Computed effects of mutations in an 87-residue minibinder against an archaeal tRNA methyltransferase

The target was the tRNA (pseudouridine(54)-N(1))-methyltransferase of Candidatus Thermoplasmatota, an enzyme that methylates a pseudouridine in tRNA; the chain used may be one domain of it.

Target sequence: MTIVVLGHRANADGTFTLEDLPGSGGRIDIIVRSIGASFFLSRDIRRNVVFYAILMGGNTAPKTLMVRGDEVRYLNPDERNIAALIRHALLKPSGPEWRRASPGIYVREGGLVELLPELENIVILREGGEDIRGAPMPHNPTFVLSDKEEFRPEELEALRSRAVAELSLGPLSYHTEHAIVIALNELDRRGEDP

Starting binder sequence: MSLVDELKELIEELVEGAEYKDELYEEMVEVVEELVEEVDDAEEFADALFYRFMDAMFKYGFAMEPETEKQMQKFEKVIREYFAENQ

Structure prediction before any mutation:
């Protein structure tokens, strides 16, 4: 399964400090928490998850970060660890092709437009969608979420041209990382293996 | 100059000004010495070194600023050059 988060202000330059992720990183803390939510169980890592973050802030934006659960080795739930691995990846030279920064962590230039052709079974997660409970679920879905900002009209247009569903997690507004946990739990309850 | 000797020089530069300089230096040297014995691939060596150095820096309260990480890139270059010359 795949998770995509749009980080509208997230610092693509790698100039953020680990002590102030929200301020210095354009809310890169949301990306850090989303990675944590996507991969960590109490005693295991979800090896079947691929996570993408689209980083749209900073001078070198956009960049896309990819984290592959079946390849990661040094990822752990400590937010400083996750943030340091992200910054390490962003500080390496990048180009239009995926470049490996560390085991399971890749970066390339480009944003949603460049990523879309690689995605399959796109499910947009937003408050305006159909309730996920009982909704048809494609095999091997790609959940696309926004950070604290709503999807921009052009982002929705691009996503809707490819999406197979647009779902909501219920009547309340959730932090991005909590929305990821709820969506993954829905798959877990349907019998999708980790 | 051996890989270990060259990396020790980079460690000295990296930890200059650290509050726990001697302890951090010794732990980072131990990491290098262990990796030389255990790892024969440049990419794997560089990956493990970055993680272990990060862990040591967090342990001793040494700030990992962006400039610190740029200094760490010198380690990767040295490692890759060594393995290219000896492979």
């Amino acid at each position: 399964m795949t998770i995509v988060v749009l980080g509208h202000r997230a610092n693509a330059d790698g100039t953020f400090t680990l002590e102030d992720l929200p301020g210095s990183g354009g809310r890169i803390d949301i990306i850090v928490r989303s990675i944590g939510a996507s991969f960590f169980l109490s005693r295991d890592i979800r090896r079947n998850v691929v996570f993408y973050a689209i980083l749209m802030g900073g001078n070198t934006a956009p960049k896309t970060l990819m984290v592959r659960g079946d390849e990661v080795r040094y990822l752990n739930p400590d937010e400083r660890n996750i943030a340091a691995l992200i910054r390490h990846a962003l500080l390496k030279p990048s180009g239009p092709e995926w470049r490996r920064a560390s085991p399971g962590i890749y970066v390339r230039e480009g944003g949603l437009v460049e990523l879309l052709p690689e995605l399959e079974n796109i499910v947009i997660l937003r408050e305006g969608g159909e309730d996920i409970r009982g909704a048809p679920m494609p095999h091997n879905p790609t959940f696309v979420l926004s950070d604290k900002e709503e999807f921009r009209p052009e982002e929705l247009e691009a996503l809707r041209s490819r999406a197979v569903a647009e779902l909501s997690l219920g009547p309340l507004s959730y932090h991005t990382e909590h929305a990821i946990v709820i969506a993954l739990n829905e798959l877990d309850r349907r019998g999708e293996d980790p | 100059m051996s890989l270990v000797d060259e990396l020790k020089e980079l460690i000295e530069e990296l930890v200059e000004g650290a509050e726990y300089k001697d302890e951090l230096y010794e732990e980072m040297v131990e990491v290098v010495e262990e990796l030389v014995e255990e790892v024969d691939d440049a990419e794997e060596f560089a990956d493990a070194l970055f993680y272990r150095f990060m862990d040591a820096m967090f342990k001793y309260g040494f700030a990992m600023e962006p400039e610190t990480e740029k200094q760490m890139q010198k380690f990767e270059k040295v490692i890759r050059e060594y393995f290219a010359e000896n492979q």

The binder sat against a target helix bearing Arg80, Asn81, Ala84, Leu85, Arg87, His88 and Leu91. Around this helix lay the loop residues Phe16 to Leu18, Arg73, Tyr74, Asn76, Lys92, Pro93 and Pro103, and a strand running from Arg99 to Ser102. The site was therefore rich in positive charge, with apolar patches between the basic residues. In the starting design, binder helix 3 supplied acidic residues (Glu43, Glu44, Asp47) towards target Arg73 and Arg100, and apolar ones (Phe50, Met54, Phe58) towards the target helix. A binder loop (Met64 to Pro66) and helix 4 (Glu69, Gln73, Glu76) covered the rest, near target Arg87, His88, Leu91 and Lys92. Structures and outcomes alike were computed, not measured, so every statement about binding is a prediction. Each variant was compared with the best design so far, called the reference.

1. Tryptophan in place of Glu67, leucine in place of Glu69 and aspartate in place of Met72: predicted to be a better binder, and carried forward as the new reference. Glu69 had formed a salt bridge with target Arg87 and had lain against Arg87, His88 and Leu91; Leu69 kept only the apolar contact with Leu91. Met72 had touched nothing steadily, whereas Asp72 hydrogen-bonded to His88 and formed a salt bridge with Lys92. The backbone of residue 67 gained a hydrogen bond to Arg87. Contacts from Pro66 and Gln73 were lost. The gain may reflect a better placement of negative charge, next to Lys92, but the three mutations were not separated.

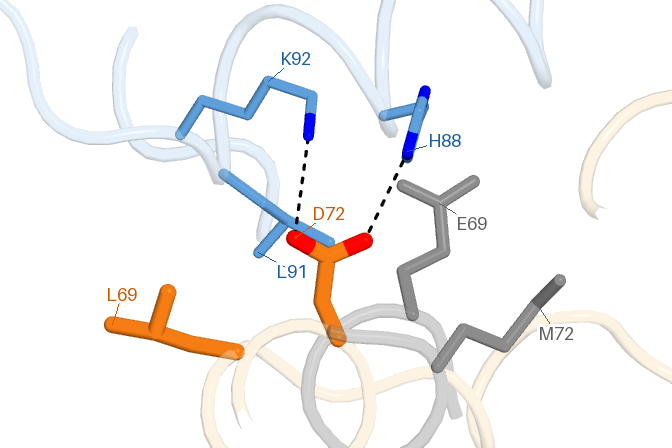
Close-up of leucine in place of Glu69 and aspartate in place of Met72, with target His88, Leu91 and Lys92; the old side chains are gray, the new ones orange and the target's residues blue. Dashes in these pictures mark polar contacts in a single prediction; the text follows the consensus of the predictions, so the two can differ.

2. The effect of lysine in place of Phe50, threonine in place of Leu69 and histidine in place of Asp72 on predicted binding, judged against the reference, was a large reduction. The mutations were dropped. Phe50 had rested on target Leu85 and His88, Leu69 on Leu91, and Asp72 had paired with His88 and Lys92. The model could not place the variant with confidence, so no new contacts can be described. A likely reason is that lysine brought a positive charge to an apolar contact in an already basic site. The shares of the other two mutations are unknown.

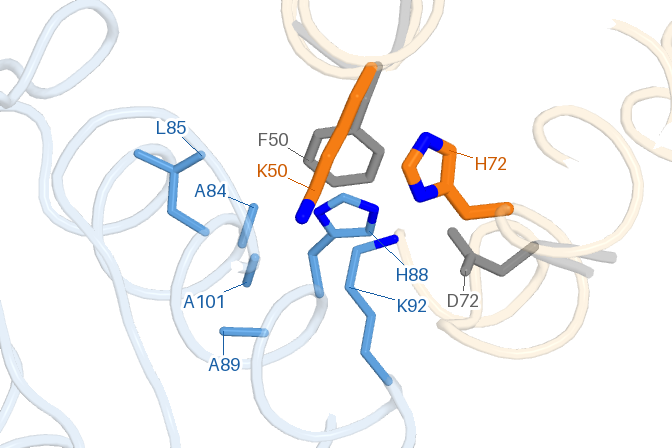
Close-up of lysine in place of Phe50 and histidine in place of Asp72, with target Leu85, His88 and Lys92 among the residues drawn.

3. Glutamine in place of Glu43 and valine in place of Phe50, against this target: predicted to be strongly unfavorable, and the reference stood. Glu43 had paired with target Arg100, and Phe50 had covered Leu85 and His88. No reliable placement came out of the model for this pair. Both replacements offered less than the originals, since glutamine has no charge for Arg100 and valine is smaller than phenylalanine and has no ring. That may explain the loss, though not which mutation mattered more.

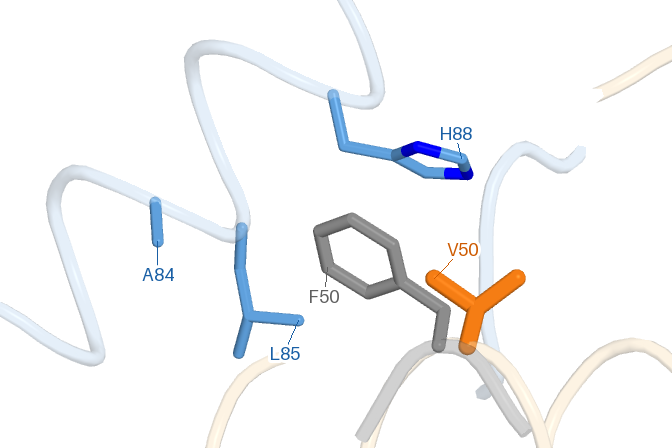
Close-up of valine in place of Phe50, with target Ala84, Leu85 and His88.

4. The variant with glutamate in place of Asp47, tryptophan in place of Phe58 and phenylalanine in place of Leu69, modelled with the target, was seemingly a far weaker binder. It was not kept. Asp47 had formed a salt bridge with target Arg100 and touched Pro103, Phe58 had packed against Leu18 and Arg80, and Leu69 had met Leu91. The chemical character was largely preserved at all three positions, yet the predicted complex became uncertain. Each new side chain was larger than the old one, so crowding is a plausible cause.

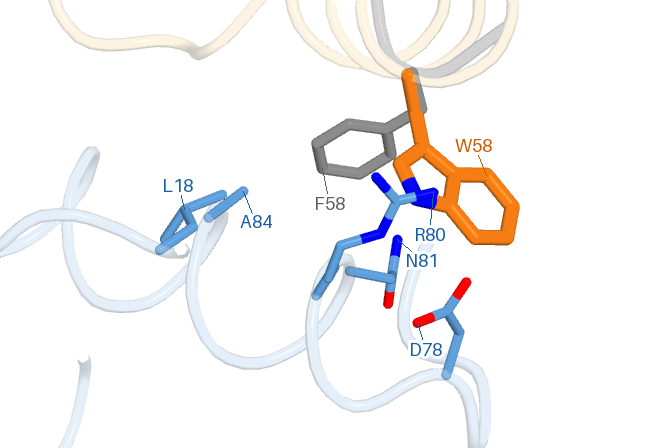
Close-up of tryptophan in place of Phe58, with target Leu18, Arg80, Asn81 and Ala84 among the residues drawn.

5. Note on tyrosine in place of Glu43, asparagine in place of Phe50 and lysine in place of Met54: predicted to weaken affinity for the target severely. The reference was unchanged. Glu43 had bridged to target Arg100, Phe50 had lain on Leu85 and His88, and Met54 had sat against Asn81 and Ala84. The modelled pose could not be trusted after the change. Two apolar contacts had been given polar or charged side chains, which probably suited the greasy part of the target helix poorly. Tyr43 also lacked the charge that had met Arg100.

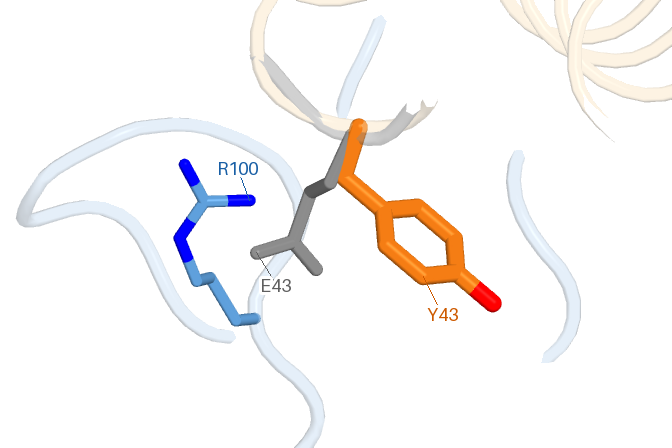
Close-up of tyrosine in place of Glu43, with target Arg100.

6. The bottom line on serine in place of Asp47, glutamine in place of Glu65 and leucine in place of Glu76 was much poorer predicted binding, and none of the three was retained. Asp47 had paired with target Arg100, and Glu76 with Lys92. Glu65 had touched Thr17 and hydrogen-bonded to Arg87 through its backbone, although its side chain lay near the like-charged Glu19 of the target. The variant gave no dependable pose. Together the mutations removed three negative charges from a binder facing a basic site, a likely cause of the loss; easing the repulsion from Glu19 did not visibly compensate.

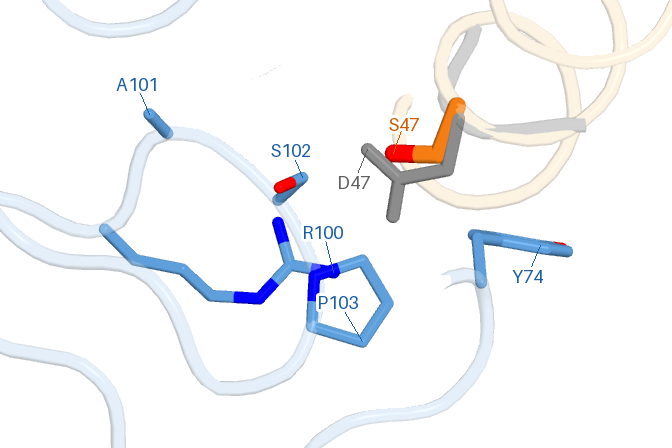
Close-up of serine in place of Asp47, with target Arg100 and Pro103 among the residues drawn.

7. Phenylalanine in place of Tyr51, aspartate in place of Ala63 and arginine in place of Met64: predicted to be a far worse binder, so the reference was kept. Tyr51 had packed on target Tyr74, and Ala63 had made no steady contact. Met64 had lain on Leu18, while its backbone hydrogen-bonded to Arg87. Confidence in the modelled complex was lost. Arginine at position 64 placed a positive charge near target Arg87, and repulsion there may have contributed. The mutation at Tyr51, which removed only a hydroxyl group, cannot be judged separately.

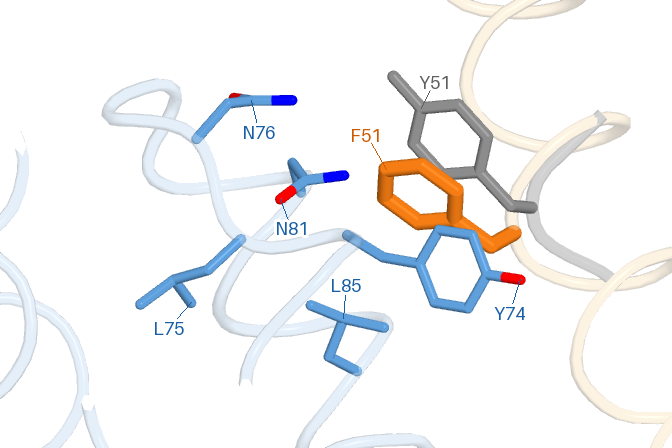
Close-up of phenylalanine in place of Tyr51, with target Tyr74, Asn81 and Leu85 among the residues drawn.

8. The effect of phenylalanine in place of Met64 and glutamate in place of Trp67 on predicted binding, relative to the reference, was again a large reduction. Neither mutation was carried forward. The second restored the residue of the starting design. Both positions had hydrogen-bonded to target Arg87 through their backbones, and the Met64 side chain had also rested on Leu18. The variant had no reliable modelled position. Since backbone bonds do not depend directly on the side chain, the contacts explain this result only in part; the rigid ring of phenylalanine may have fitted less well than flexible methionine.

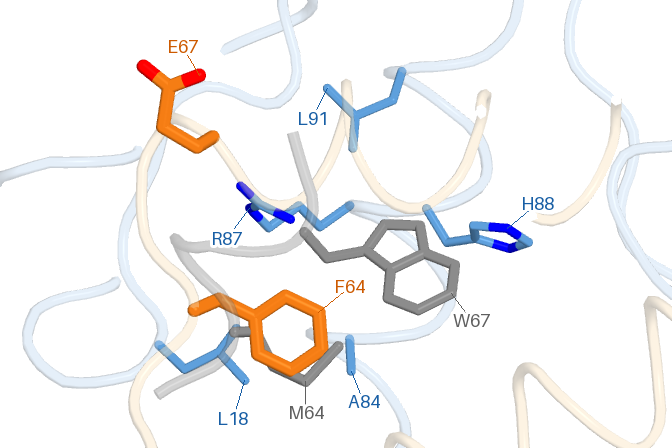
Close-up of phenylalanine in place of Met64 and glutamate in place of Trp67, with target Leu18, Arg87 and His88 among the residues drawn.

9. Aspartate in place of Glu44 and methionine in place of Asp55, against this target: predicted to be favorable, and adopted as the new reference. In the previous reference, Glu44 had made only a marginal contact with target Arg73, and the shorter Asp44 made none. Position 55 touched nothing steadily before or after. The contacts do not explain the improvement. An effect within the binder itself is possible, but nothing in the interface showed one.

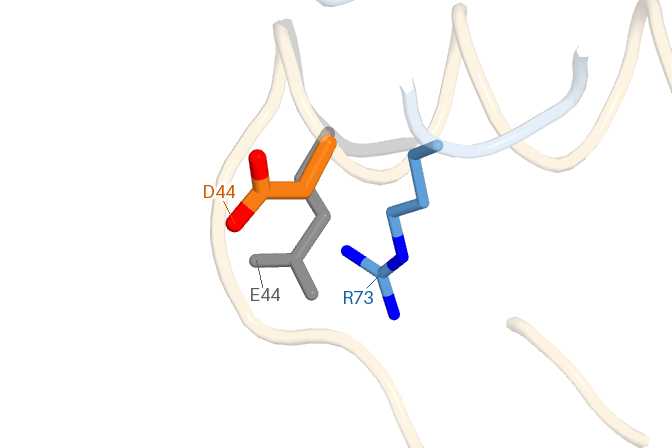
Close-up of aspartate in place of Glu44, with target Arg73.

10. The variant with phenylalanine in place of Leu3, leucine in place of Tyr20 and glutamate in place of Lys70, modelled with the target, was seemingly no different as a binder. The reference was retained. None of the three positions had a steady contact with the target, and none gained one. The neutral prediction was consistent with mutations lying outside the interface, even though Lys70 had its charge reversed.

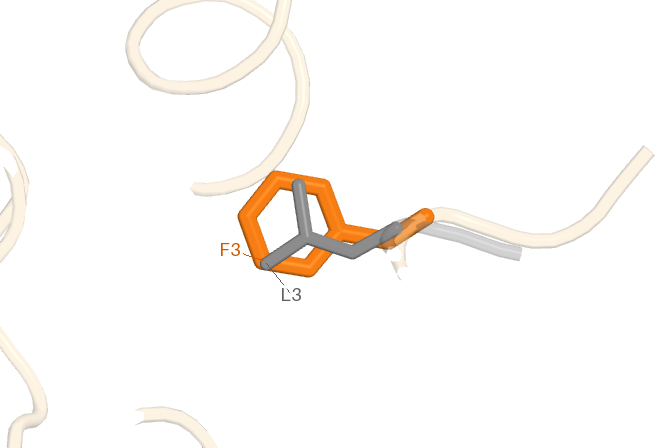
Close-up of phenylalanine in place of Leu3, with no target residue close enough to be drawn.

11. Note on serine in place of Glu43, alanine in place of Leu69 and leucine in place of Asp72: predicted to weaken affinity for the target greatly. The mutations were discarded. Glu43 had paired with target Arg100, Leu69 had packed on Leu91, and Asp72 had held His88 and Lys92. The model gave no trustworthy arrangement for the variant. Two acidic side chains that had faced basic residues were replaced by uncharged ones, which probably accounts for part of the loss. Alanine was also smaller than leucine against Leu91.

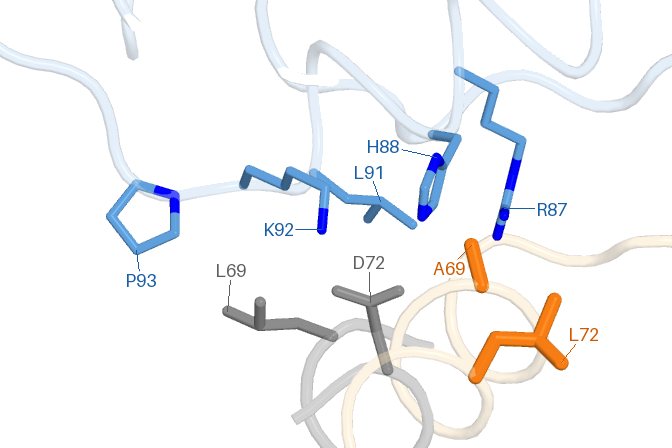
Close-up of alanine in place of Leu69 and leucine in place of Asp72, with target His88, Leu91 and Lys92 among the residues drawn.

12. The bottom line on glutamine in place of Asp47, asparagine in place of Phe50 and tyrosine in place of Leu69 was far poorer predicted binding, and the reference was left as it was. Asp47 had formed the salt bridge with target Arg100, Phe50 had packed on Leu85 and His88, and Leu69 had met Leu91. The pose became unreliable. Glutamine was still polar but uncharged, so the ionic pairing with Arg100 was no longer available; this may have contributed alongside the loss of the Phe50 ring.

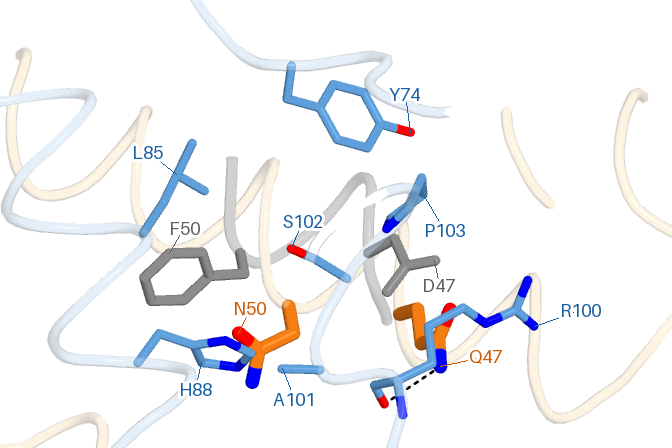
Close-up of glutamine in place of Asp47 and asparagine in place of Phe50, with target Leu85, His88, Arg100 and Pro103 among the residues drawn.

13. Leucine in place of Phe58, phenylalanine in place of Trp67 and methionine in place of Leu69: predicted to be a much worse binder, and not carried forward. Phe58 had lain across target Leu18, Arg80 and Asn81, Leu69 had touched Leu91, and the backbone of Trp67 had hydrogen-bonded to Arg87. All three replacements were apolar, yet the model no longer settled on a credible complex. Leucine lacks the flat ring of phenylalanine and may have covered its three neighbors less well.

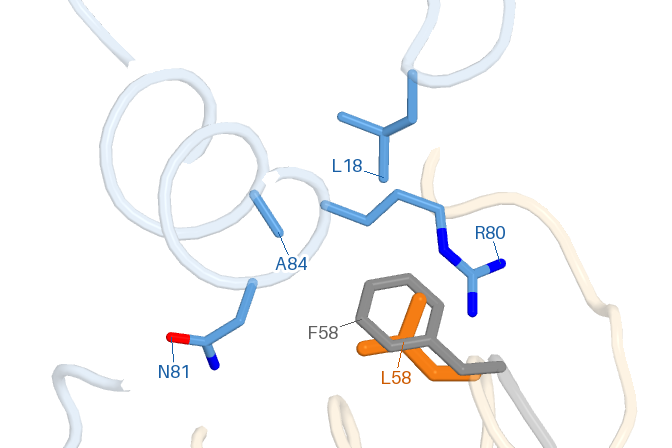
Close-up of leucine in place of Phe58, with target Leu18, Arg80, Asn81 and Ala84.

14. The effect of glutamate in place of Asp47, phenylalanine in place of Met54 and valine in place of Phe58 on predicted binding, measured against the reference, was a severe reduction. The reference remained in place. Asp47 had bridged to target Arg100 and touched Pro103, Met54 had packed on Asn81 and Ala84, and Phe58 on Leu18, Arg80 and Asn81. No convincing pose was obtained. The mutations moved bulk from position 58 to position 54, which may have disturbed the packing along the target helix.

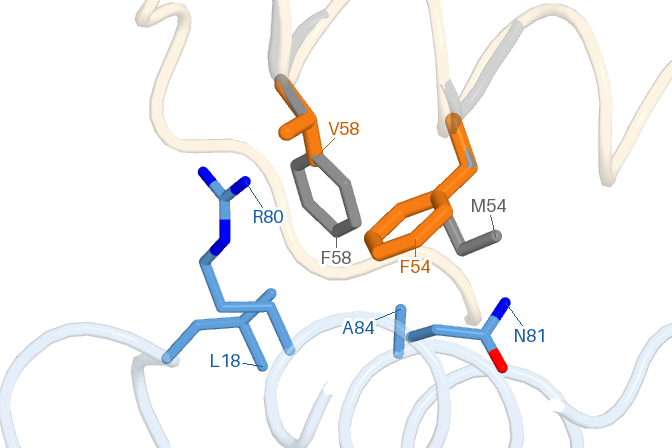
Close-up of phenylalanine in place of Met54 and valine in place of Phe58, with target Leu18, Arg80, Asn81 and Ala84.

15. Alanine in place of Pro66, isoleucine in place of Gln71 and aspartate in place of Glu81, against this target: predicted to be favorable, and taken up as the new reference. None of these positions had a steady contact before or after. Nearby, however, the side chain of Glu65 gained a hydrogen bond to the backbone of target Leu18. Alanine restricts a loop less than proline does, which may have helped Glu65 to settle, but the mutations were not tested apart.

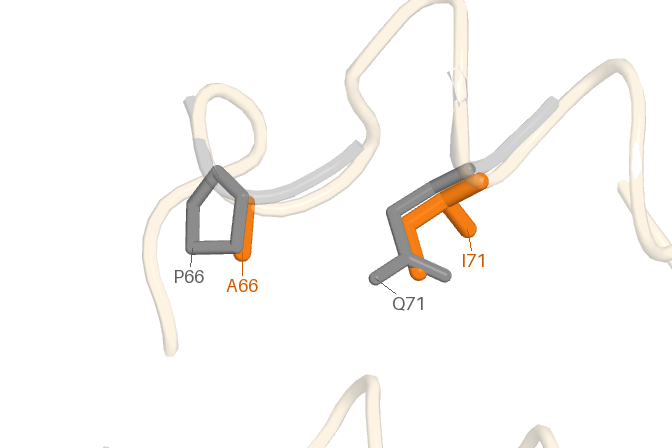
Close-up of alanine in place of Pro66 and isoleucine in place of Gln71, with no target residue close enough to be drawn.

This last variant was the best design overall, and its binding was predicted to be far better than that of the starting design, with a confidently modelled interface.

Final binder sequence: MSLVDELKELIEELVEGAEYKDELYEEMVEVVEELVEEVDDAEDFADALFYRFMMAMFKYGFAMEAWTLKIDQKFEKVIRDYFAENQ

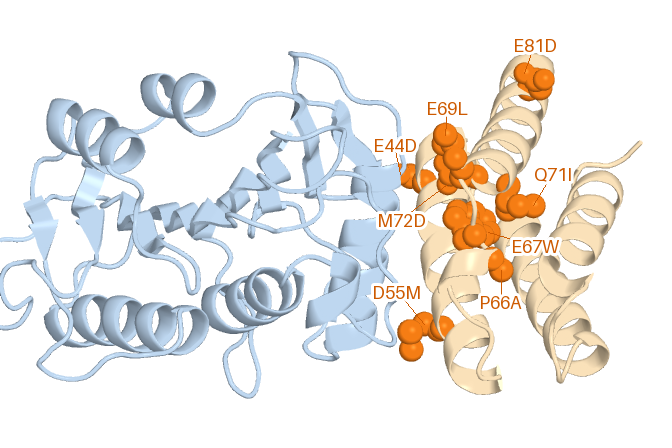
The whole final complex, with the target in pale blue, the binder in pale orange and the side chains that differ from the start as orange spheres.

Taken together, the predictions favored a binder that matched the target's basic residues with acids and its apolar patches with well-fitted apolar side chains. Glu43 and Asp47 faced target Arg100. Every uncharged replacement there appeared in a variant predicted to be far worse, as did glutamate at position 47, so both charge and length may matter. Asp72 served His88 and Lys92, and neither histidine nor leucine was tolerated in the combinations tried.

Phe50, on Leu85 and His88, and Phe58, on Leu18, Arg80 and Asn81, were best left as phenylalanine: smaller, polar or charged side chains at position 50, and both smaller and larger apolar ones at position 58, accompanied large predicted losses. Met54 and Met64 favored a flexible apolar side chain over a basic or aromatic one. Leu69 suited Leu91 better than any replacement tried, whether smaller, larger or polar. Tyr51 is best kept against Tyr74, on thinner evidence.

These lessons carry some doubt, because the mutations were always made in combination. What the predictions advise against is added positive charge at the interface, loss of the acids facing Arg100 and Lys92, and resizing of the central apolar residues. Positions without steady target contacts were freer to change, and some such changes came with predicted gains that the contacts explain only partly or not at all.